# Antibody Fv variants against the periplasmic mercury ion-binding protein

A proline, set in a loop between a helix and a strand, marked the site on the target, the periplasmic mercury ion-binding protein of Pseudomonadota. All structures and binding effects described here were computed, and none was measured.

Target sequence: MRKLLIAALAALPLAALAATPKTVTLEVQNMTCKLCPITVKKSLEKVPGVNAVEVDFDKKTATVTYDPDKAQPEALTEATTNAGYPSAVQK

Starting Fv: VH: QVQLVQSGAEVKKPGASVKVSCKAFGYTFTKHFMHWVRQAPGQGLEWVGWINPYKGNTRYAQKFQGRVTMTRDTSISTAYMELSRLRSDDTAVYYCARLSVERGFALDSWGQGTMVTVSS VL: DIQMTQSPSSVSASVGDRVTIACQASQYINNFVNWYQQRPGKAPQLLIYKASTLQSGVPSRFSGSGSGTDFTLTINSLQPEDFATYYCQQGLSTPTTFGGGTKLEIK

This is the structural model for those sequences.
């Protein structure tokens, strides 16, 4: 009974928490105003599964850390694009 | 395979309006911004604006603010540009062109152009 | 707005020559420069994107280089069909802006 509970607890947390976050960098068009990075960041943060967004205004990029079970890169580029900031995954 | 087909040439008097159409083939119309670029005879390329065909939102070059309207009809994969209060210096070929985010935000496919002539 | 300064405005060359066309941005644009070819009476066609990547179907005699603010288009061993006008374009932001063009004429 106690060993089964410990084994289930150890398996469940590792399996449930084993969804490794992915990081992708987007090249973002139109990010030329001082408020533009805020709008880009907010558009990405609305996507379910996004954990963190860092915008580099000088390089015109947004780096997104996300849960790959909840989000895909296509949803990220669509979010910024629909906000008026077309983007593509940086290769 | 990607093709943009524009409406025919127009001759207008000063003060009139013109509406140019651009029908898209060979791709998902709503997944690419549509740009409009014009070229006066013997001159270079001048950006007019873009439309996001998915949301219908637009952005225009400052010099065209208040005179240009870009719309689309997604059911027939067609973008439109209307320019009002025409002047002789609006005489140009007007192009629609598709934005490719994957190709460095280039305009990777262009319509054949629509000549708009404004004369008294 | 980002200005694109293109030079020369025209060049005369012979079939087989090498031609280099320059484009300078008024501010840092990374590698978001695209090049277009426009034959007389035709729409522009994409030639090179992201400074150096050839569009599908473009002959390998075309090449692009540069980053930041200074960019070049090079045509090796000119062919008769290469006599056209060439434009650079910055893709970083709207208003997207074009260089003034370079007309390549047969000598």
């Amino acid at each position: 009974m106690r060993k089964l509970l410990i084994a289930a607890l150890a398996a469940l947390p590792l399996a449930a928490l084993a969804a490794t976050p992915k990081t992708v960098t987007l090249e973002v068009q139109n990010m030329t105003c001082k408020l533009c990075p805020i709008t880009v960041k907010k558009s990405l943060e609305k996507v379910p599964g996004v954990n963190a967004v860092e915008v580099d205004f000088d390089k015109k990029t947004a780096t997104v850390t996300y849960d790959p079970d909840k989000a895909q890169p296509e949803a990220l580029t669509e979010a910024t694009t629909n906000a008026g900031y077309p983007s593509a995954v940086q290769k | 395979q990607v093709q943009l087909v524009q409406s025919g040439a127009e001759v207008k008097k000063p003060g009139a309006s013109v509406k140019v159409s651009c029908k898209a083939f060979g791709y998902t119309f709503t997944k690419h911004f549509m740009h409009w670029v014009r070229q006066a005879p013997g001159q270079g390329l001048e950006w007019v604006g873009w439309i996001n065909p998915y949301k219908g939102n637009t952005r225009y070059a400052q010099k065209f603010q208040g005179r240009v309207t870009m719309t689309r009809d997604t059911s027939i994969s067609t973008a439109y540009m209307e320019l009002s209060r025409l002047r002789s210096d609006d005489t140009a070929v007007y192009y629609c062109a598709r934005l490719s985010v994957e190709r460095g935000f280039a305009l990777d496919s262009w319509g054949q152009g629509t000549m708009v002539t404004v004369s008294s | 707005d980002i200005q694109m300064t293109q030079s020369p405005s025209s060049v005369s060359a012979s079939v087989g020559d090498r031609v280099t066309i320059a484009c300078q941005a008024s501010q840092y644009i990374n590698n978001f420069v695209n090049w277009y070819q426009q034959r007389p009476g035709k729409a522009p066609q994409l030639l090179i994107y992201k400074a150096s990547t050839l569009q599908s179907g473009v002959p390998s005699r075309f090449s692009g280089s540069g980053s930041g603010t200074d960019f070049t288009l090079t045509i090796n061993s000119l062919q008769p069909e290469d006599f056209a006008t060439y434009y650079c374009q910055q893709g970083l932001s709207t208003p997207t802006t074009f260089g003034g063009g370079t007309k390549l004429e047969i000598k």

Numbering ran sequentially along each chain, not by an antibody scheme. In the starting model, heavy F33, L99, V101 and F105 gathered around that proline, target P86. CDR-H2 lay against target N82 in the helix, while the light chain followed target E27 through T32 and reached target K60. Each candidate was made from, and compared with, the best design so far, called the parent.

## 1. Light N30->Y and T94->S

For light N30->Y with T94->S, the model expected binding to fall steeply. In CDR-L1, light N30 had only grazed target K59, whereas light T94 in CDR-L3 had packed against target N30 and hydrogen-bonded to it. The candidate could not be placed reliably on the target, so its contacts were unknown, and neither edit could be singled out.

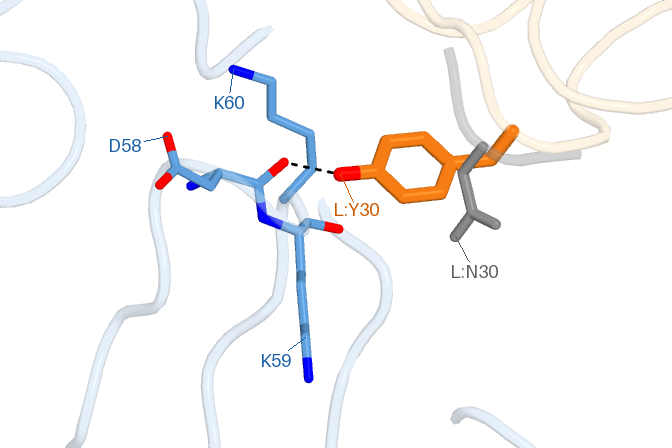
Light N30->Y near target D58, K59 and K60, with the old side chain gray, the new one orange and the target residues blue. In every panel, a dashed line is a polar contact in that particular model; the description keeps to bonds found in a majority of the models.

## 2. Light K50->R and S93->Q

In predicted binding, the light K50->R, S93->Q candidate was essentially unchanged. Arginine kept the CDR-L2 salt bridge to target E27, and glutamine in CDR-L3 rested on target T32 as serine had. Heavy K55 picked up a hydrogen bond to the backbone of target N82, without evident net benefit. The starting design remained the parent.

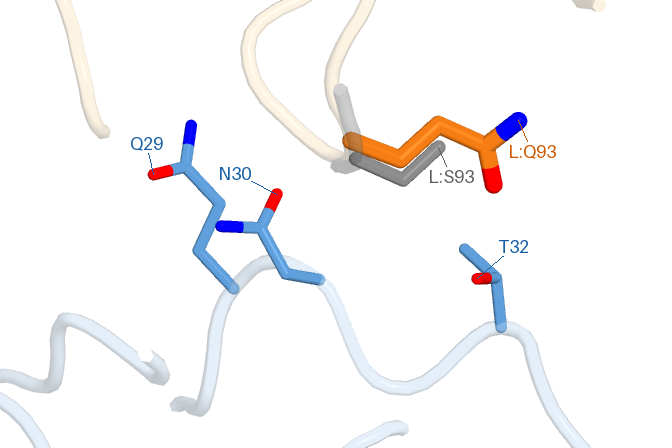
Light S93->Q beside target Q29, N30 and T32.

## 3. Heavy K55->N

When heavy K55->N was modeled, the complex was greatly stabilized. The CDR-H2 lysine had leaned on target N82, and asparagine hydrogen-bonded to that residue's backbone. Heavy N52 also gained a hydrogen bond to target N82, and heavy F33 reached target G84, while heavy F105 lost touch with target V28. The short, neutral amide probably let the whole loop settle against the helix. This candidate became the parent.

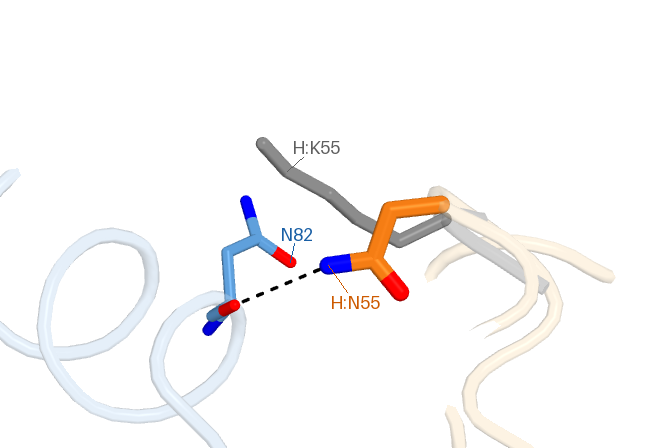
Heavy K55->N beside target N82.

## 4. Light G91->S and S93->D

The verdict on light G91->S with S93->D was better predicted binding. Within CDR-L3, S91 kept the backbone hydrogen bond that glycine had made to target Q29. Light S93 had only skimmed the target in this parent, but D93 packed against target T32 and hydrogen-bonded to it. Light T94 lost its packing on target N30. A carboxylate is a good partner for a threonine hydroxyl, although the gain could not be assigned to either edit alone. Both were carried forward.

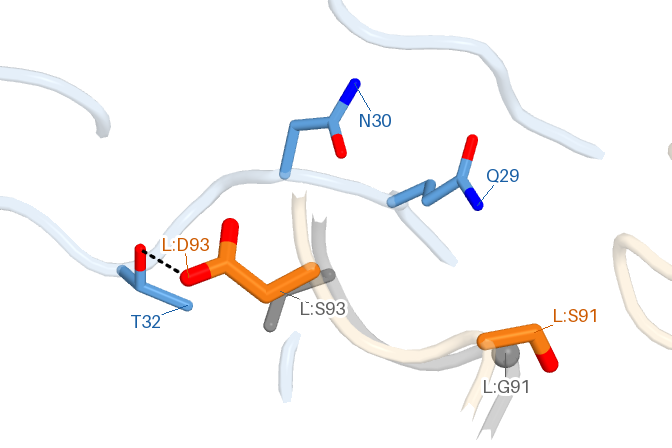
Light G91->S and S93->D with target Q29, N30 and T32.

## 5. Heavy F105->Y

Given heavy F105->Y, the candidate was expected to fall far short of the parent in binding. The CDR-H3 ring still lay across target E27, Q29, P86 and S87, and tyrosine added hydrogen bonds to the backbone of target E27 and A88. A salt bridge from heavy K31 to target E78 disappeared. These contacts did not readily explain so large a drop; burying the hydroxyl may have cost more than its bonds returned.

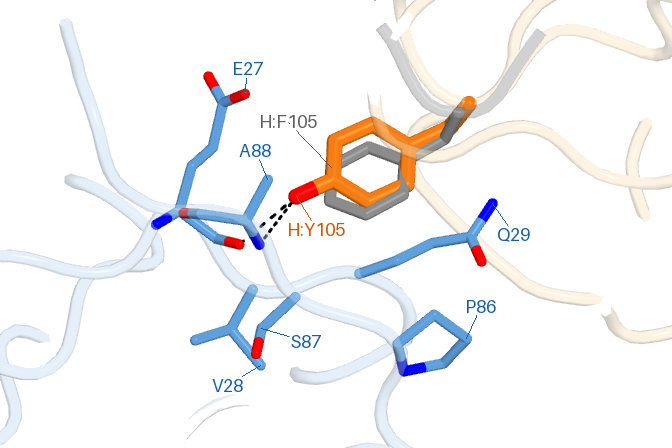
Heavy F105->Y among target E27, Q29, P86, S87 and A88.

## 6. Heavy L99->N

For heavy L99->N, the model predicted a sharp fall in binding. This CDR-H3 leucine had packed against target P86, but asparagine merely brushed P86 and Q29 on the target. The heavy K31 salt bridge was also lost. A proline ring offers a nonpolar surface, which an amide presumably matched poorly.

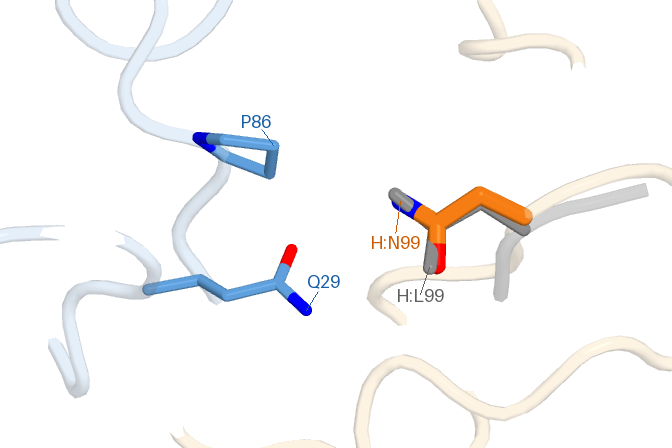
Heavy L99->N near target Q29 and P86.

## 7. Heavy N52->R and light D93->H

Binding-wise, the candidate with heavy N52->R and light D93->H was predicted to be severely impaired. In the parent, heavy N52 had hydrogen-bonded to target N82, and light D93 to target T32. No dependable pose emerged after the edits. Larger side chains may have disrupted either polar pairing, but their effects could not be separated.

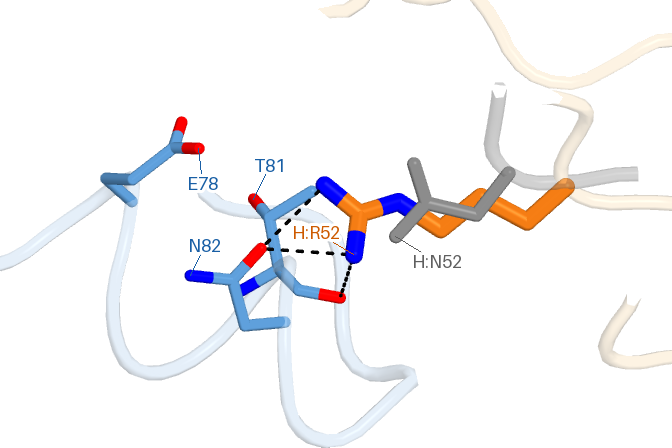
Heavy N52->R near target E78, T81 and N82.

## 8. Light D93->I

Modeling light D93->I left the complex strongly destabilized. Isoleucine still touched target T32 but could not supply aspartate's hydrogen bond, and heavy K31 again parted from target E78. A branched, wholly nonpolar side chain seemed ill suited to this polar loop of the target.

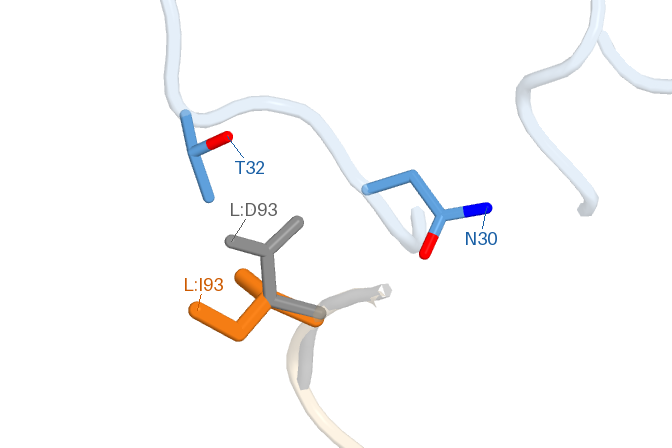
Light D93->I beside target N30 and T32.

## 9. Light K50->R

Light K50->R on its own came down to about the same predicted binding. Either side chain formed the salt bridge with target E27, suggesting that charge mattered more than shape. Light L92 gained contact with target T32. The heavy K31 salt bridge vanished here without a penalty, which made it an unlikely explanation for the earlier drops. The parent kept its lysine.

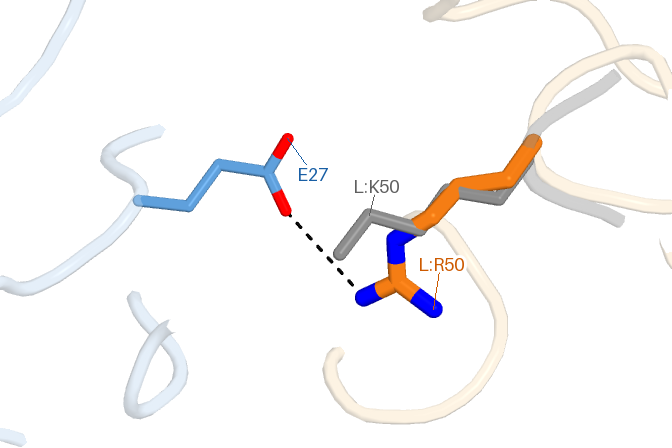
Light K50->R opposite target E27.

## 10. Light F32->R

With light F32->R, the candidate was expected to trail the parent in binding. The CDR-L1 phenylalanine had rested on target E27 in the strand. Arginine exchanged that packing for hydrogen bonds to the backbone of target V28 and K60. Polar bonds from a flexible, charged side chain apparently did not make up for the ring's flat surface.

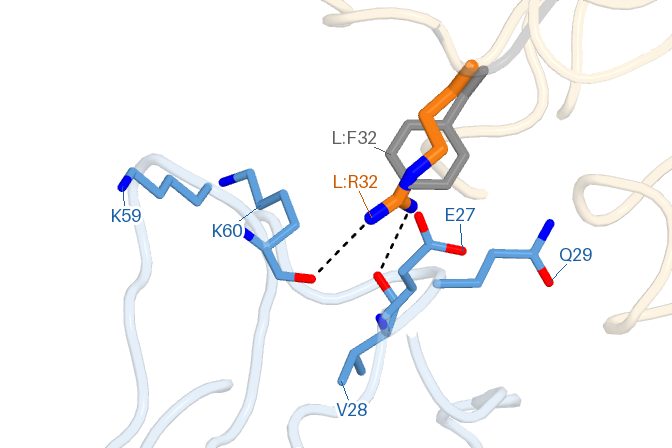
Light F32->R with target E27, V28, Q29 and K60.

## 11. Light L92->E

For light L92->E, the model expected binding to drop heavily. In CDR-L3, leucine had packed against target K60 while its backbone hydrogen-bonded to that of target N30. Glutamate lost the bond and scarcely met the lysine, despite their opposite charges. Hydrogen bonds also went from heavy N52 to target N82, light D93 to target T32, and the light T94 backbone to target N30. Nonpolar bulk here may have held the loop in position.

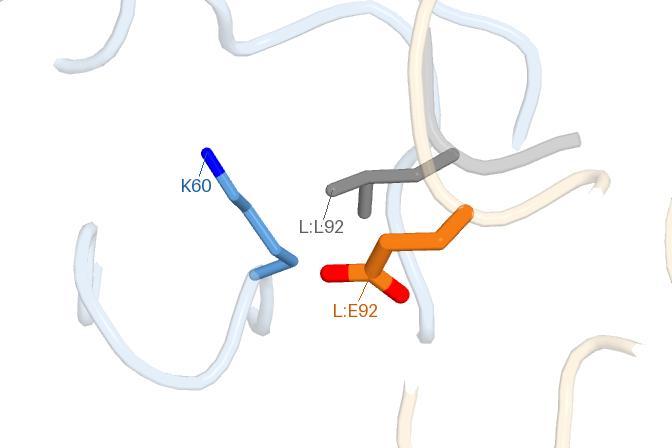
Light L92->E beside target K60.

## 12. Light K50->G

In computed binding, the light K50->G candidate was impaired. Lysine had paired with target E27, whereas glycine made no lasting contact with the target, and the heavy K31 salt bridge was absent too. Together with the tolerated arginine, this pointed to a useful role for positive charge at light position 50.

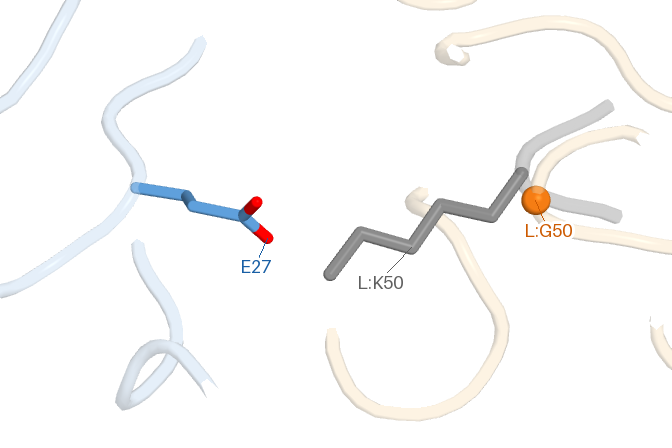
Light K50->G opposite target E27.

## 13. Heavy N52->E and V101->L

When heavy N52->E and V101->L were modeled together, the complex was greatly destabilized. Glutamate lost the hydrogen bond to target N82 and only skirted target T81 through G84. In CDR-H3, valine had covered target P86, S87 and A88, but the longer leucine retained only P86. Heavy F105 regained target V28, and heavy K31 lost its salt bridge. Both edited positions appeared to fit less well, so either could have been responsible.

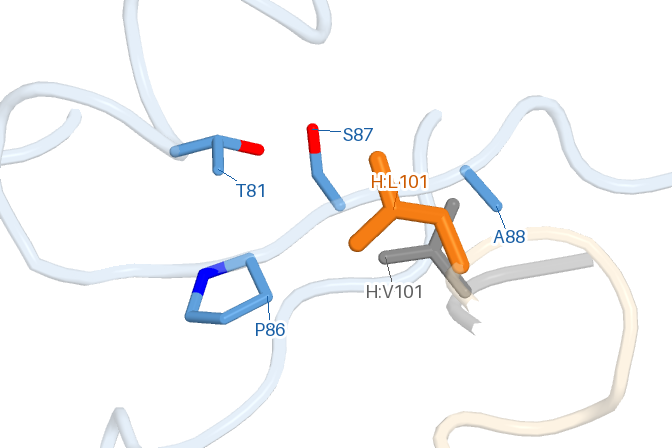
Heavy V101->L with target T81, P86, S87 and A88.

## 14. Heavy V101->T and light L92->Y

The upshot of heavy V101->T with light L92->Y was roughly equal predicted binding. Threonine, shaped much like valine, stayed on target P86 and S87, giving up A88 but hydrogen-bonding to the S87 backbone. Tyrosine kept leucine's packing on target K60 without the backbone bond to target N30.

Elsewhere, heavy N52 shifted its hydrogen bond to the backbone of target N82, and heavy N55 lost its own. Light D93 traded its bond to target T32 for a salt bridge with target K60. Gains and losses may have canceled, and neither edit was kept.

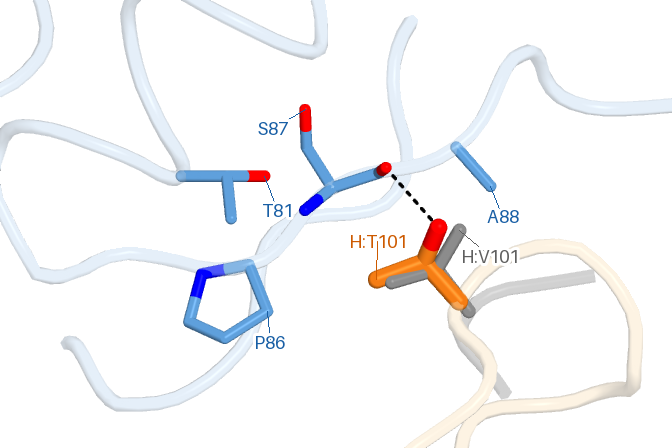
Heavy V101->T with target T81, P86, S87 and A88.

## 15. Light D93->Y

Given light D93->Y, the candidate was expected to bind less well than the parent. Tyrosine packed against target T32 and K60, but aspartate's hydrogen bond to the threonine was gone, as was the backbone bond from light T94 to target N30. As with isoleucine, packing seemed a poor substitute for a short polar partner, although this penalty was smaller.

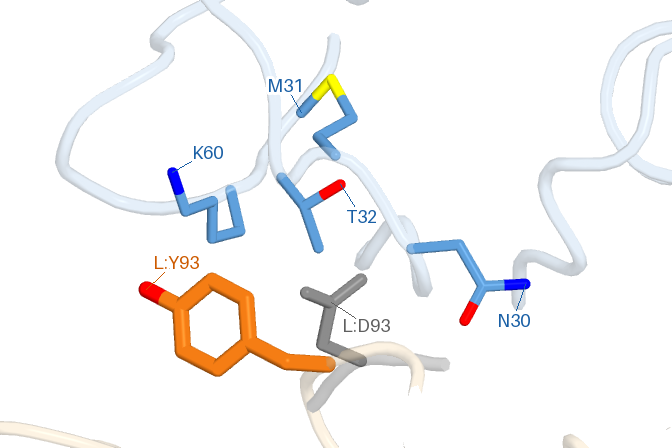
Light D93->Y near target N30, M31, T32 and K60.

## 16. Heavy N55->D

For heavy N55->D, the model forecast a large fall in binding. Asparagine had hydrogen-bonded to the backbone of target N82, and aspartate hardly contacted that residue. The side chains are nearly equal in size, so chemistry was the likely cause: an amide can donate a hydrogen bond to a backbone carbonyl, while a carboxylate would repel it.

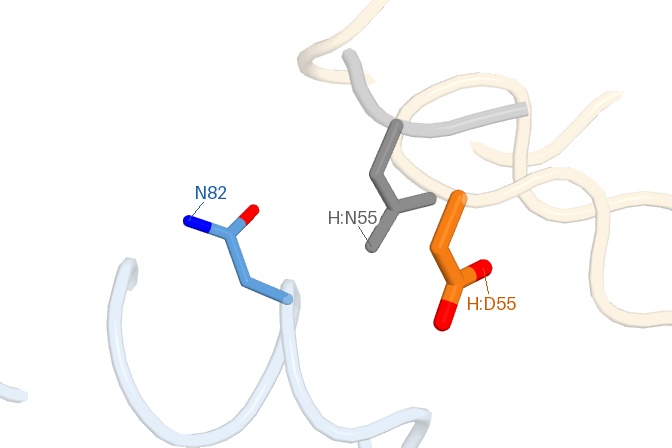
Heavy N55->D beside target N82.

## 17. Heavy L99->W

As for predicted binding, the heavy L99->W candidate was badly impaired. Leucine had sat against target P86, and with tryptophan the model found no trustworthy arrangement of the complex. Crowding by the large indole was plausible, though there were no contacts to confirm it. Taken with the asparagine result, this suggested that both size and nonpolar character mattered here.

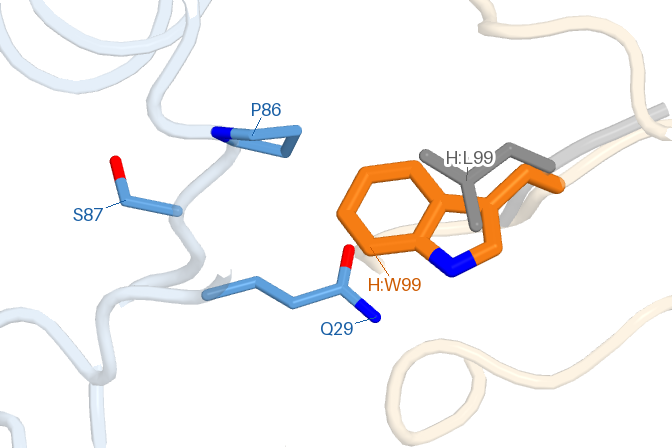
Heavy L99->W near target Q29, P86 and S87.

## 18. Light F32->W

When light F32->W was modeled, the complex was stabilized. Tryptophan preserved phenylalanine's packing on target E27 and extended it to target Q29. Light L92 gained contact with target T32, while the heavy K31 salt bridge was lost. Unlike arginine, the indole kept an aromatic face against the strand, and its greater area probably accounted for the gain. The edit was kept.

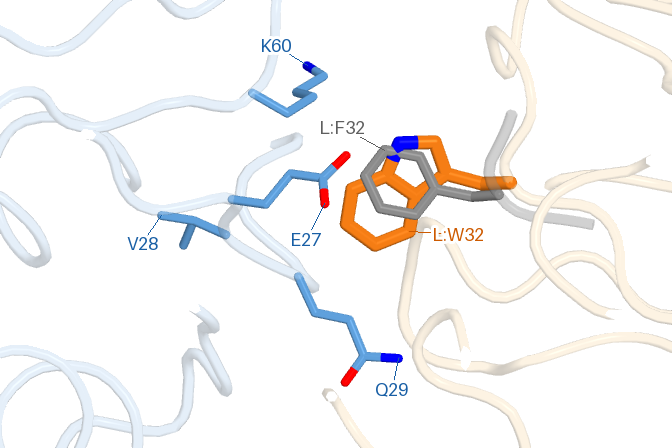
Light F32->W with target E27, V28, Q29 and K60.

## The best design and what the predictions favored

Candidate 18 ranked best overall, with far better predicted binding than the start and a confidently modeled interface. It carried heavy K55->N and light F32->W, G91->S and S93->D.

Final Fv: VH: QVQLVQSGAEVKKPGASVKVSCKAFGYTFTKHFMHWVRQAPGQGLEWVGWINPYNGNTRYAQKFQGRVTMTRDTSISTAYMELSRLRSDDTAVYYCARLSVERGFALDSWGQGTMVTVSS VL: DIQMTQSPSSVSASVGDRVTIACQASQYINNWVNWYQQRPGKAPQLLIYKASTLQSGVPSRFSGSGSGTDFTLTINSLQPEDFATYYCQQSLDTPTTFGGGTKLEIK

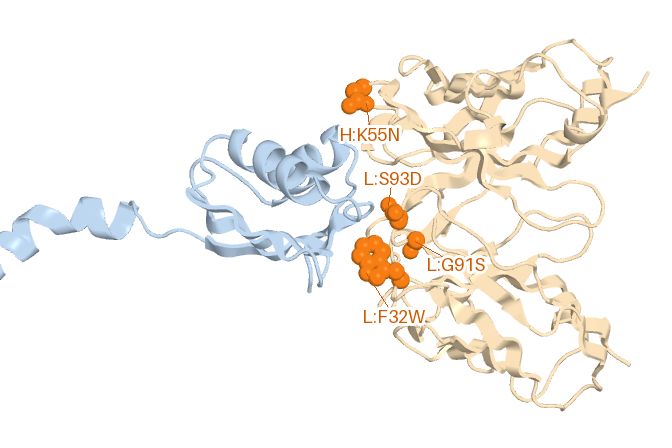
The whole final complex, with the target pale blue, the binder pale orange and the side chains that differ from the start as orange spheres.

Around target P86, the predictions favored a closely fitted nonpolar cluster of heavy F33, L99, V101 and F105, though F33 was never varied and threonine at 101 was tolerated in a paired edit. At target N82, they favored short, neutral amides at heavy 52 and 55, beside the packing of heavy Y54.

Along target E27 and Q29, the preference was for a broad aromatic at light 32 and a positive charge at light 50. CDR-L3 did best with a large hydrophobic residue at light 92 against target K60, aspartate at light 93 facing target T32, and light S91 and T94 hydrogen-bonding to target Q29 and N30.

The changes to avoid were a polar or oversized residue at heavy 99, a hydroxyl on heavy F105, and charge at heavy 55 and possibly heavy 52. On the light chain, they were arginine at 32, loss of the charge at 50, glutamate at 92 and hydrophobic bulk at 93. Where an aromatic ring already lay against this target, the predictions favored extending its packing over adding hydrogen bonds.